Designing a minibinder against a response regulator receiver domain

A methionine sits on a loop of our target, offering its long, flexible, greasy side chain to a partner. The target is a response regulator receiver domain protein from Planctomycetota, and we approach it with a 94-residue minibinder. Every structure and every change in binding here comes from calculation, and none from measurement.

Target sequence: MSESARKVLILSGDLFFTSSLRSAAESAGFAAEIDAMPNAQRFVPKLASEEYSAVVIDLESPGLDVSKVIEALPAEPRPRTIAFGPHVQVARLEAARQAGCDHVVSRGQISANLATLLTGEA

Starting binder: GRRYLTREEIEEFARVYGEYPDVPPAHFHQIIWDEETEEPLALYIAERATNRVYEAPAEEAQEFQRFRQNVDLNDYDAIDAALRRLVERLRARQ

Co-folded model of the target and the binder:
């Protein structure tokens, strides 16, 4: 059993924003992998075949079913899940909480705090 | 802060979506957000078939975001139809 993978899967096609998130993750000591067109046929095998310490979920991604991400998570070690979206998208943010994401934050919050979200208890 | 993508970023946007197998076939889009307000500043739309990219300014980006707030994000046909109509308007202006 490994202690923890230092790798993050980012499910988001927001090219401009994901470049910023990758930089933040790398500054915190994580390797970041981007899936720009996330869907279950792509991320389920990836989650099964590789170890990630976290999965970052862009709630604005067309075709992304957050419940399918949660269902696909390995049990041990289980990646933490960090979902984000515009703060005004109250219904989508709440749906991500109901699906079981560990952290659900706004775009501004993830931009400012990704390193803490990847490593801390917040 | 940046309002618009550079030429290199536009080309990368079109390339990234063109390389994904089983991608819904007609249009991809990216909203450019103001980092502080989370307001849409622009919308970029790539046609998969041509790799052409169209830029919609803030007013149209905000209108499209309001559409997205009320659509099922799994309804690719509805999203694609909205993007097609916007591209037709943008193309007519150029």
């Amino acid at each position: 059993m490994s202690e923890s993978a230092r790798k993050v899967l980012i499910l988001s096609g927001d090219l401009f924003f994901t470049s910023s998130l990758r930089s933040a993750a790398e500054s915190a000591g994580f390797a970041a992998e981007i899936d720009a067109m996330p869907n279950a046929q792509r991320f389920v095998p990836k989650l099964a075949s590789e170890e990630y310490s976290a999965v970052v979920i862009d709630l604005e991604s067309p075709g992304l079913d957050v419940s399918k991400v949660i269902e696909a998570l390995p049990a041990e070690p289980r990646p933490r899940t960090i979902a984000f979206g515009p703060h005004v998208q109250v219904a989508r943010l709440e749906a991500a909480r109901q699906a079981g994401c560990d952290h659900v934050v706004s775009r501004g919050q993830i931009s400012a705090n990704l390193a803490t979200l990847l490593t801390g208890e917040a | 802060g940046r309002r618009y993508l550079t030429r290199e970023e536009i080309e990368e946007f079109a390339r990234v979506y063109g390389e994904y197998p089983d991608v819904p076939p007609a249009h991809f889009h990216q909203i450019i957000w103001d980092e502080e307000t989370e307001e849409p500043l622009a919308l970029y739309i790539a046609e998969r078939a041509t790799n052409r990219v169209y830029e919609a300014p803030a007013e149209e980006a905000q209108e499209f975001q309001r559409f997205r707030q009320n659509v099922d994000l799994n309804d690719y046909d509805a999203i694609d139809a909205a993007l097609r109509r916007l591209v037709e308007r943008l193309r007519a202006r150029q």

That methionine is M37, and the binder's Y17, Y20, V23 and F28 gather around it. The target also presents hydrophobic L15 and F16, a loop from E60 to D65, and a polar patch around H87 and R107. In each round we replace binder residues and compare the result with the baseline, the best design so far.

Round 1. We begin with E38→Y. This binder loop glutamate lies against the target's P86, H87 and R107, hydrogen bonding to the H87 side chain and the backbone of H87, R107 and G108. Predicted binding is essentially unchanged, so we keep the baseline. Tyrosine loses those hydrogen bonds but still rests on H87 and R107, and its broad ring may make up the difference.

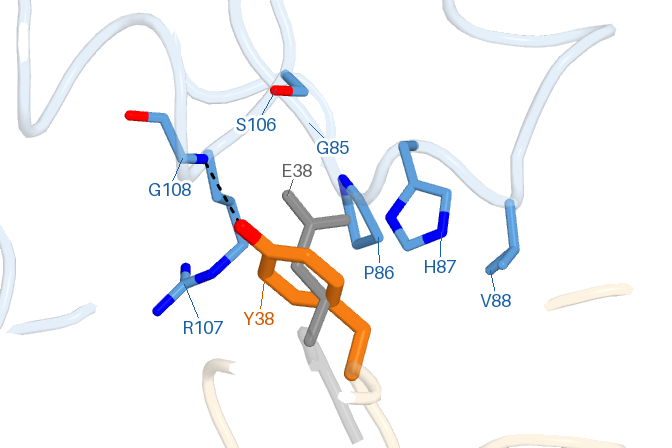
E38→Y beside the target's P86, H87, R107 and G108, with the old side chain gray, the new one orange and target residues blue. Only one of the repeated predictions is pictured each time, with dashes for its possible hydrogen bonds; the description keeps to bonds found in a majority of the models.

Round 2. Next comes E38→V, at the same glutamate with its bonds to the target's H87, R107 and G108. The calculation strongly disfavors it, and cannot place the binder with confidence. Valine is short and branched, so it probably supplies neither glutamate's hydrogen bonds nor tyrosine's reach and surface.

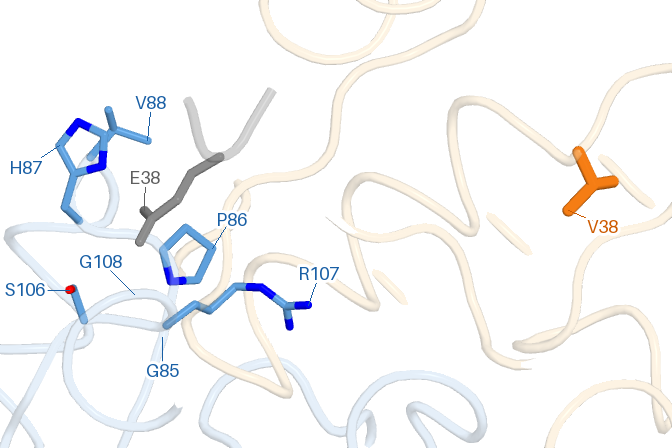
E38→V, laid onto the earlier design's pose, near the target's H87, R107 and G108.

Round 3. Q69→A shortens a glutamine in the binder's second helix that leans on the target's Q89. Predicted binding is improved, and this becomes the baseline. The backbone of A69 now hydrogen bonds to the target's R92, while the binder's L73 gains contact with the target's P62. A smaller side chain may let the end of this helix settle closer, although the binder's R68 loses some of its hold on the target's E60.

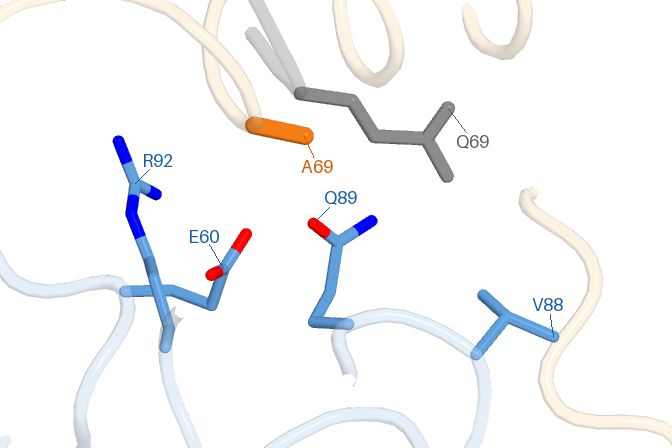
Q69→A with the target's E60, V88, Q89 and R92.

Round 4. One position along, N70→D puts a charge on an asparagine that only grazes the target's R92. It comes out behind in the prediction. The aspartate finds no lasting partner, even with that arginine nearby, and the backbone hydrogen bond between the binder's L73 and the target's G63 disappears. Perhaps the charge unsettles the loop that follows the helix.

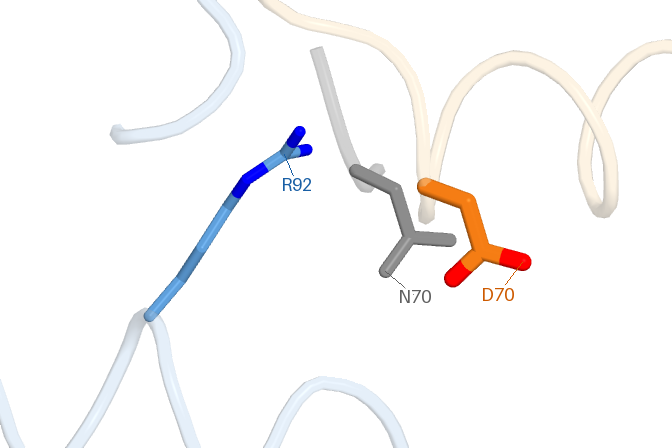
N70→D with the target's R92.

Round 5. In that binder loop we try N74→T, where asparagine rests on the target's G63. The replacement is predicted to be helpful, and we carry it forward. Threonine lies against the target's D65 instead, and the binder's Y76 gains a hydrogen bond to the target's N39. The branched side chain may steady the loop, with a benefit that outweighs the binder's E38 losing its bonds to the target backbone at R107 and G108.

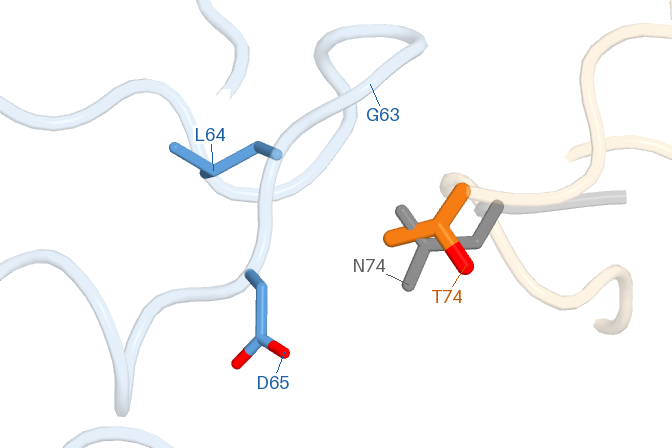
N74→T with the target's G63, L64 and D65.

Round 6. W33→Y concerns the binder's first strand, where tryptophan covers the target's P86 and R107. Predicted binding stays about level, and the baseline stands. Tyrosine keeps both contacts and hydrogen bonds to the target's E60, and the binder's E38 recovers its lost bonds. But the binder's Q65 lets go of E60, and its E35 loses a salt bridge to R107, so gains and losses seem to cancel.

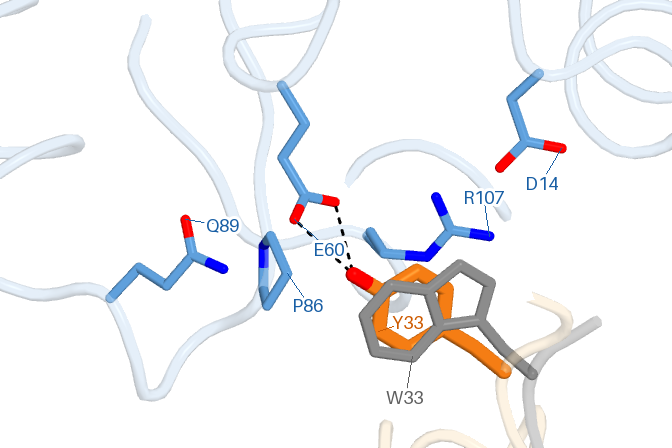
W33→Y with the target's E60, P86 and R107.

Round 7. Now we combine Y20→D/W33→Y/V71→Y/I79→F. Y20 lies on the target's A36, M37 and R42 and hydrogen bonds to the A36 backbone. W33 covers P86 and R107, the V71 backbone bonds to R92, and I79 touches P62. The set is predicted to be very harmful, and yields no reliable model of the complex. Losing the Y20 ring beside the methionine is a plausible cause, but the bulkier residues at 71 and 79 could also be responsible.

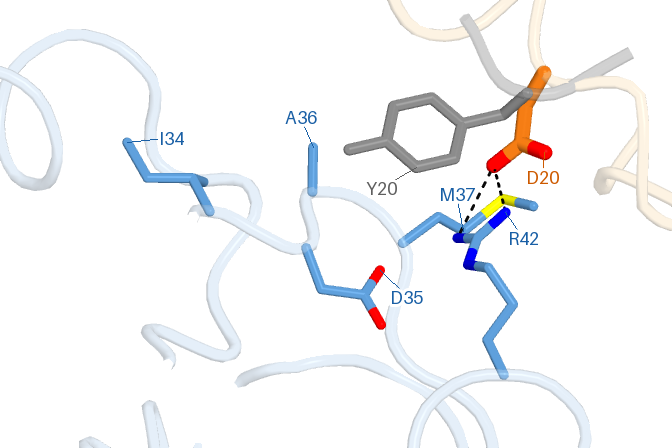
Y20→D with the target's A36, M37 and R42.

Round 8. Another combination is Y20→I/F28→Y/W33→Y/T74→Y. Y20 and F28 both meet the target's A36 and M37, with F28 also reaching G13 and L15; W33 sits on P86 and R107, and T74 on D65. This falls far behind in the prediction, again with an uncertain binding position. Both sets remove Y20, which suggests that its ring or hydroxyl matters, though neither tests it alone.

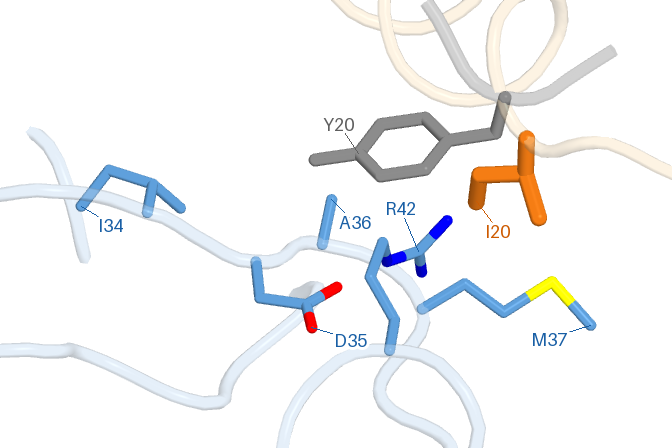
Y20→I with the target's A36, M37 and R42.

Round 9. We turn to A14→K/W33→Y/A42→G/R68→N. Neither alanine has a regular partner on the target. W33 covers P86 and R107, while R68 lies along E60, forms a salt bridge with it, and bonds through its backbone to R92. The calculation favors the set, and the whole of it enters the baseline. Y33 hydrogen bonds to the target's E60, N68 keeps only the backbone bond, and K14 and G42 stay out of contact. Removing a positive charge near the target's R92 may help, but we cannot assign the credit; W33→Y alone made little difference.

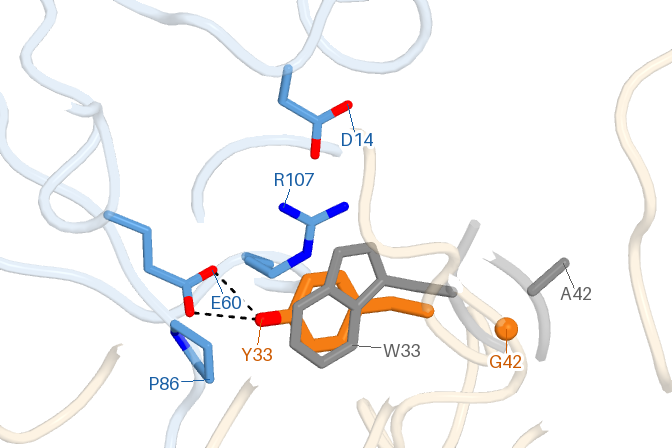
W33→Y and A42→G with the target's D14, E60, P86 and R107.

Round 10. Q65→R alters a second-helix glutamine that now just brushes the target's E60, P86, V88 and Q89. It is predicted to be harmless but no real help, and we leave it out. Arginine also makes only glancing contacts, with no salt bridge to E60. Being near an opposite charge is apparently not enough.

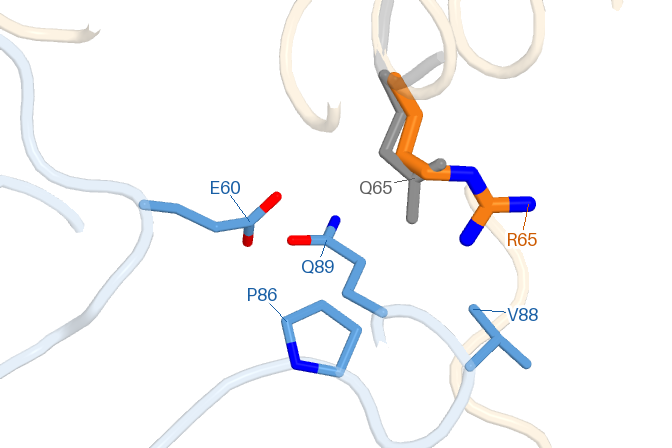
Q65→R with the target's E60, P86, V88 and Q89.

Round 11. Y33→F removes the hydroxyl that bonds to the target's E60 from the ring covering P86 and R107. Predicted binding hardly moves, so tyrosine stays. Phenylalanine keeps the packing, and the binder's Q65 takes over the bond to E60. It seems that the ring does the work here, and the hydroxyl is optional.

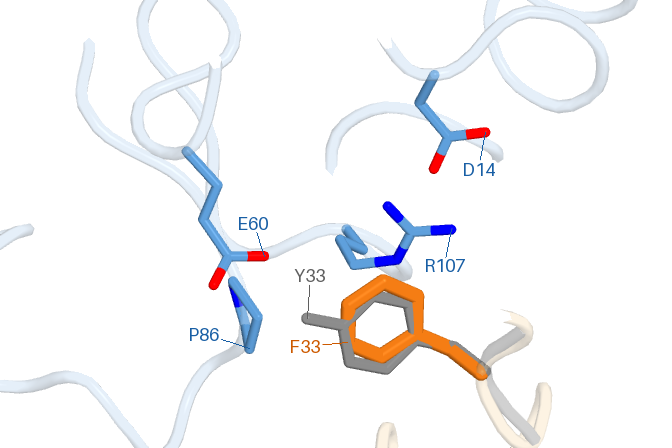
Y33→F with the target's E60, P86 and R107.

Round 12. With N68→Q we lengthen a residue whose contact is a backbone hydrogen bond to the target's R92. The prediction puts it level with the baseline, which we retain. Glutamine keeps that bond and reaches the target's E60 as well. An exposed hydrogen bond may be worth little when water can provide the same thing.

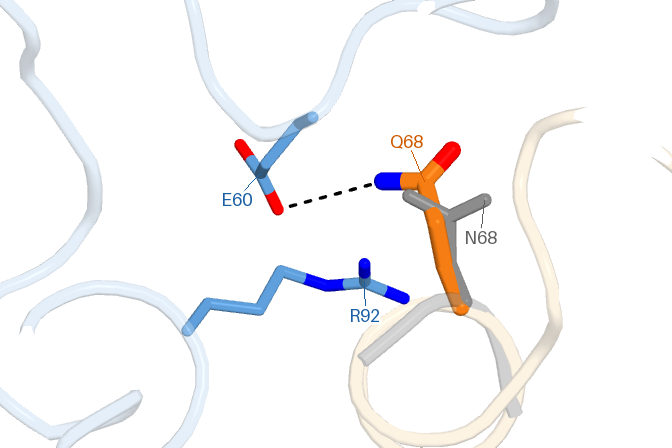
N68→Q with the target's E60 and R92.

Round 13. Consider E12→Q/I31→V/N68→A/L73→V. E12 touches the target's F16, I31 skims D14 and E60, and the N68 backbone bonds to R92. L73 nestles among E60, S61 and R92, with a backbone bond to G63. Predicted binding is reduced. Q12 leaves F16, V73 no longer reaches S61 or R92, and the binder's A69 and Q30 lose their bonds to the target's R92 and G13, respectively. Thinner packing may explain this, though no single replacement can be blamed.

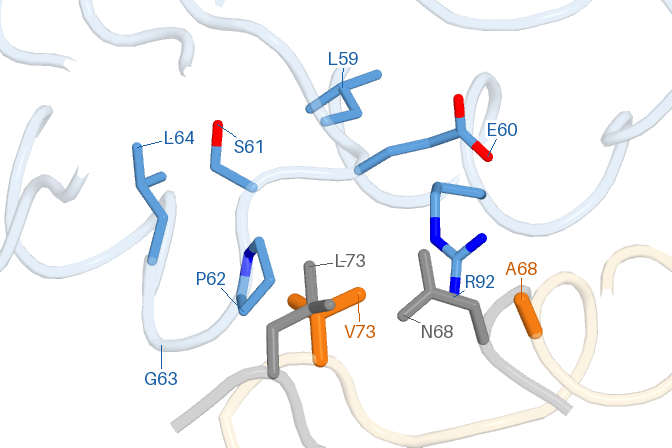
L73→V and N68→A with the target's E60, S61, G63 and R92.

Round 14. Next is L5→N/E9→Q/E38→S/N68→T. L5 and E9 lie against the target's F16, E38 is bonded into the patch at H87, R107 and G108, and the N68 backbone holds R92. The calculation disfavors this by a wide margin. Q9 and T68 keep their predecessors' contacts, but N5 leaves F16 and S38 scarcely reaches the target. That fits a need for length at 38, though the lost leucine and the other replacements may contribute.

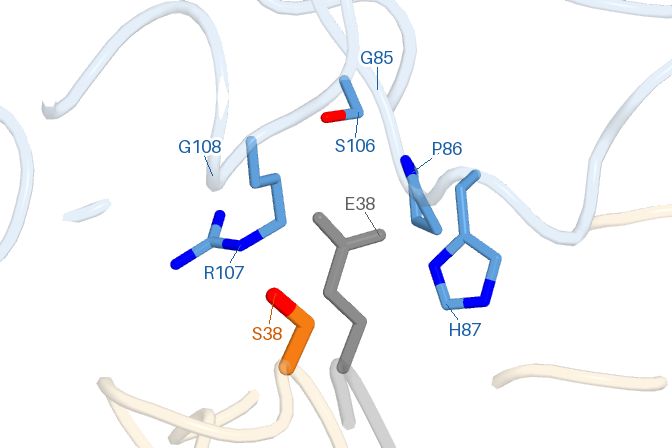
E38→S with the target's H87, R107 and G108.

Round 15. F13→W enlarges a ring in the binder's first helix that rests on the target's L15. Predicted binding is about the same, and we stay with phenylalanine. Tryptophan rests on L15 too, so either ring appears to give that leucine adequate hydrophobic cover.

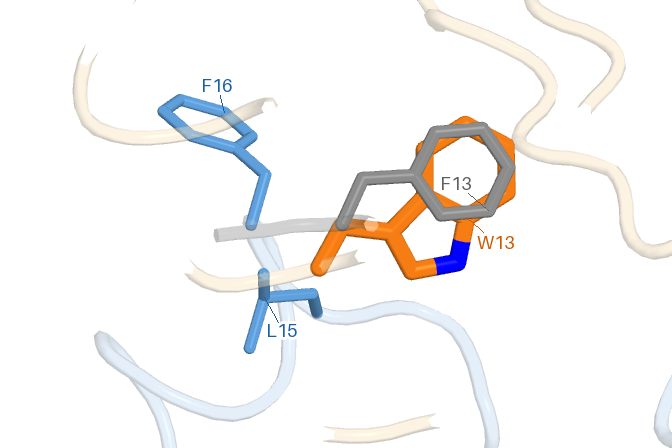
F13→W with the target's L15 and F16.

Round 16. We try E12→D/F13→V/L73→N/T74→N. E12 and F13 meet the target's F16 and L15, L73 fits among E60, S61 and R92 while bonding to G63, and T74 now lightly touches G63, L64 and D65. Predicted binding is sharply reduced. D12 leaves F16, although V13 still meets L15. N73 keeps the G63 bond and gains one to the S61 backbone, but loses leucine's packing. That may be a poor trade, though the set also shrinks F13 and undoes the earlier gain at 74.

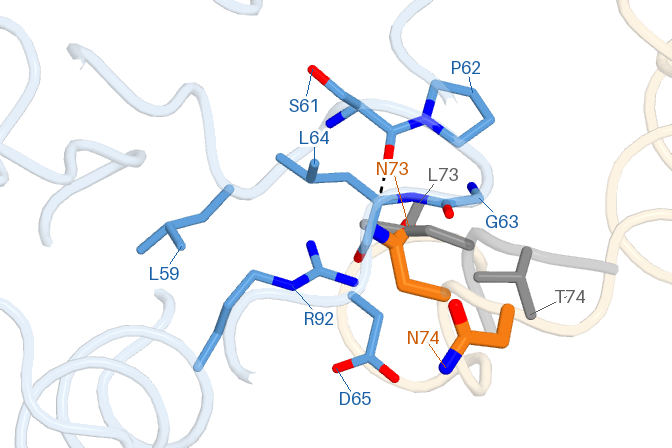
L73→N and T74→N with the target's S61, G63, D65 and R92.

Round 17. F13→R puts a charged side chain where the ring meets the target's L15. It is predicted to be harmful. Arginine still touches L15, but the binder's Q30 loses its contact with that leucine and its bond to the target's G13 backbone, bonding to D14 instead. The binder's Y76 also releases the target's N39. A flexible, charged residue probably supports this hydrophobic corner less well than either ring.

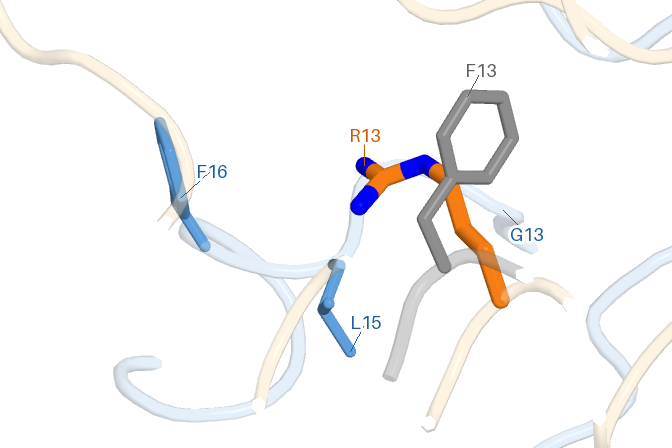
F13→R with the target's G13, L15 and F16.

The best design is therefore the one from round 9, carrying A14→K/W33→Y/A42→G/R68→N/Q69→A/N74→T. It comes out far ahead of the start in the prediction, with a confidently modelled interface.

Final binder: GRRYLTREEIEEFKRVYGEYPDVPPAHFHQIIYDEETEEPLGLYIAERATNRVYEAPAEEAQEFQRFNANVDLTDYDAIDAALRRLVERLRARQ

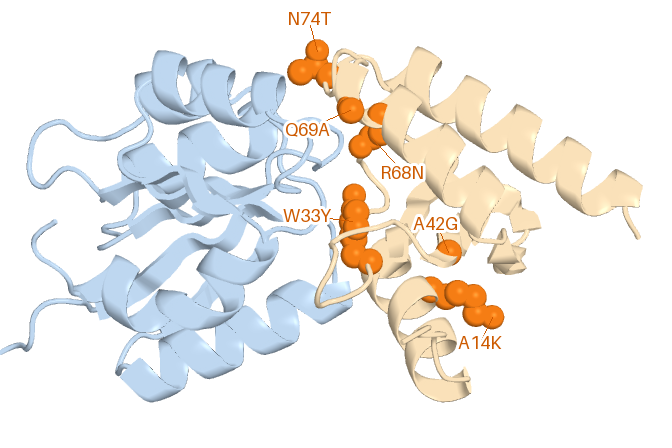
The whole final complex, with the target pale blue, the binder pale orange and side chains that differ from the start as orange spheres.

So what does this target want? The predictions favor hydrophobic cover for its M37, L15 and F16. On the binder, that means an aromatic ring at 13 and probably keeping L5, Y20 and F28, although those were replaced only in combinations. The binder's Q30 also looks worth preserving, since its bond to the target's G13 backbone vanishes in several disfavored designs.

Over the target's P86 and R107, any of the aromatic rings tried at binder position 33 serves. Beside it, position 38 appears to need reach, from glutamate or tyrosine. Along the target's E60 loop and R92, the predictions favor alanine at binder position 69, threonine at 74 and, less certainly, leucine at 73, with backbone hydrogen bonds to the target's R92 and G63.

The calculations argue against short side chains at binder position 38, arginine at 13 and aspartate at 70. They also give little reward for extra polar contacts to the target's E60, which suggests that close fit matters more here than another hydrogen bond.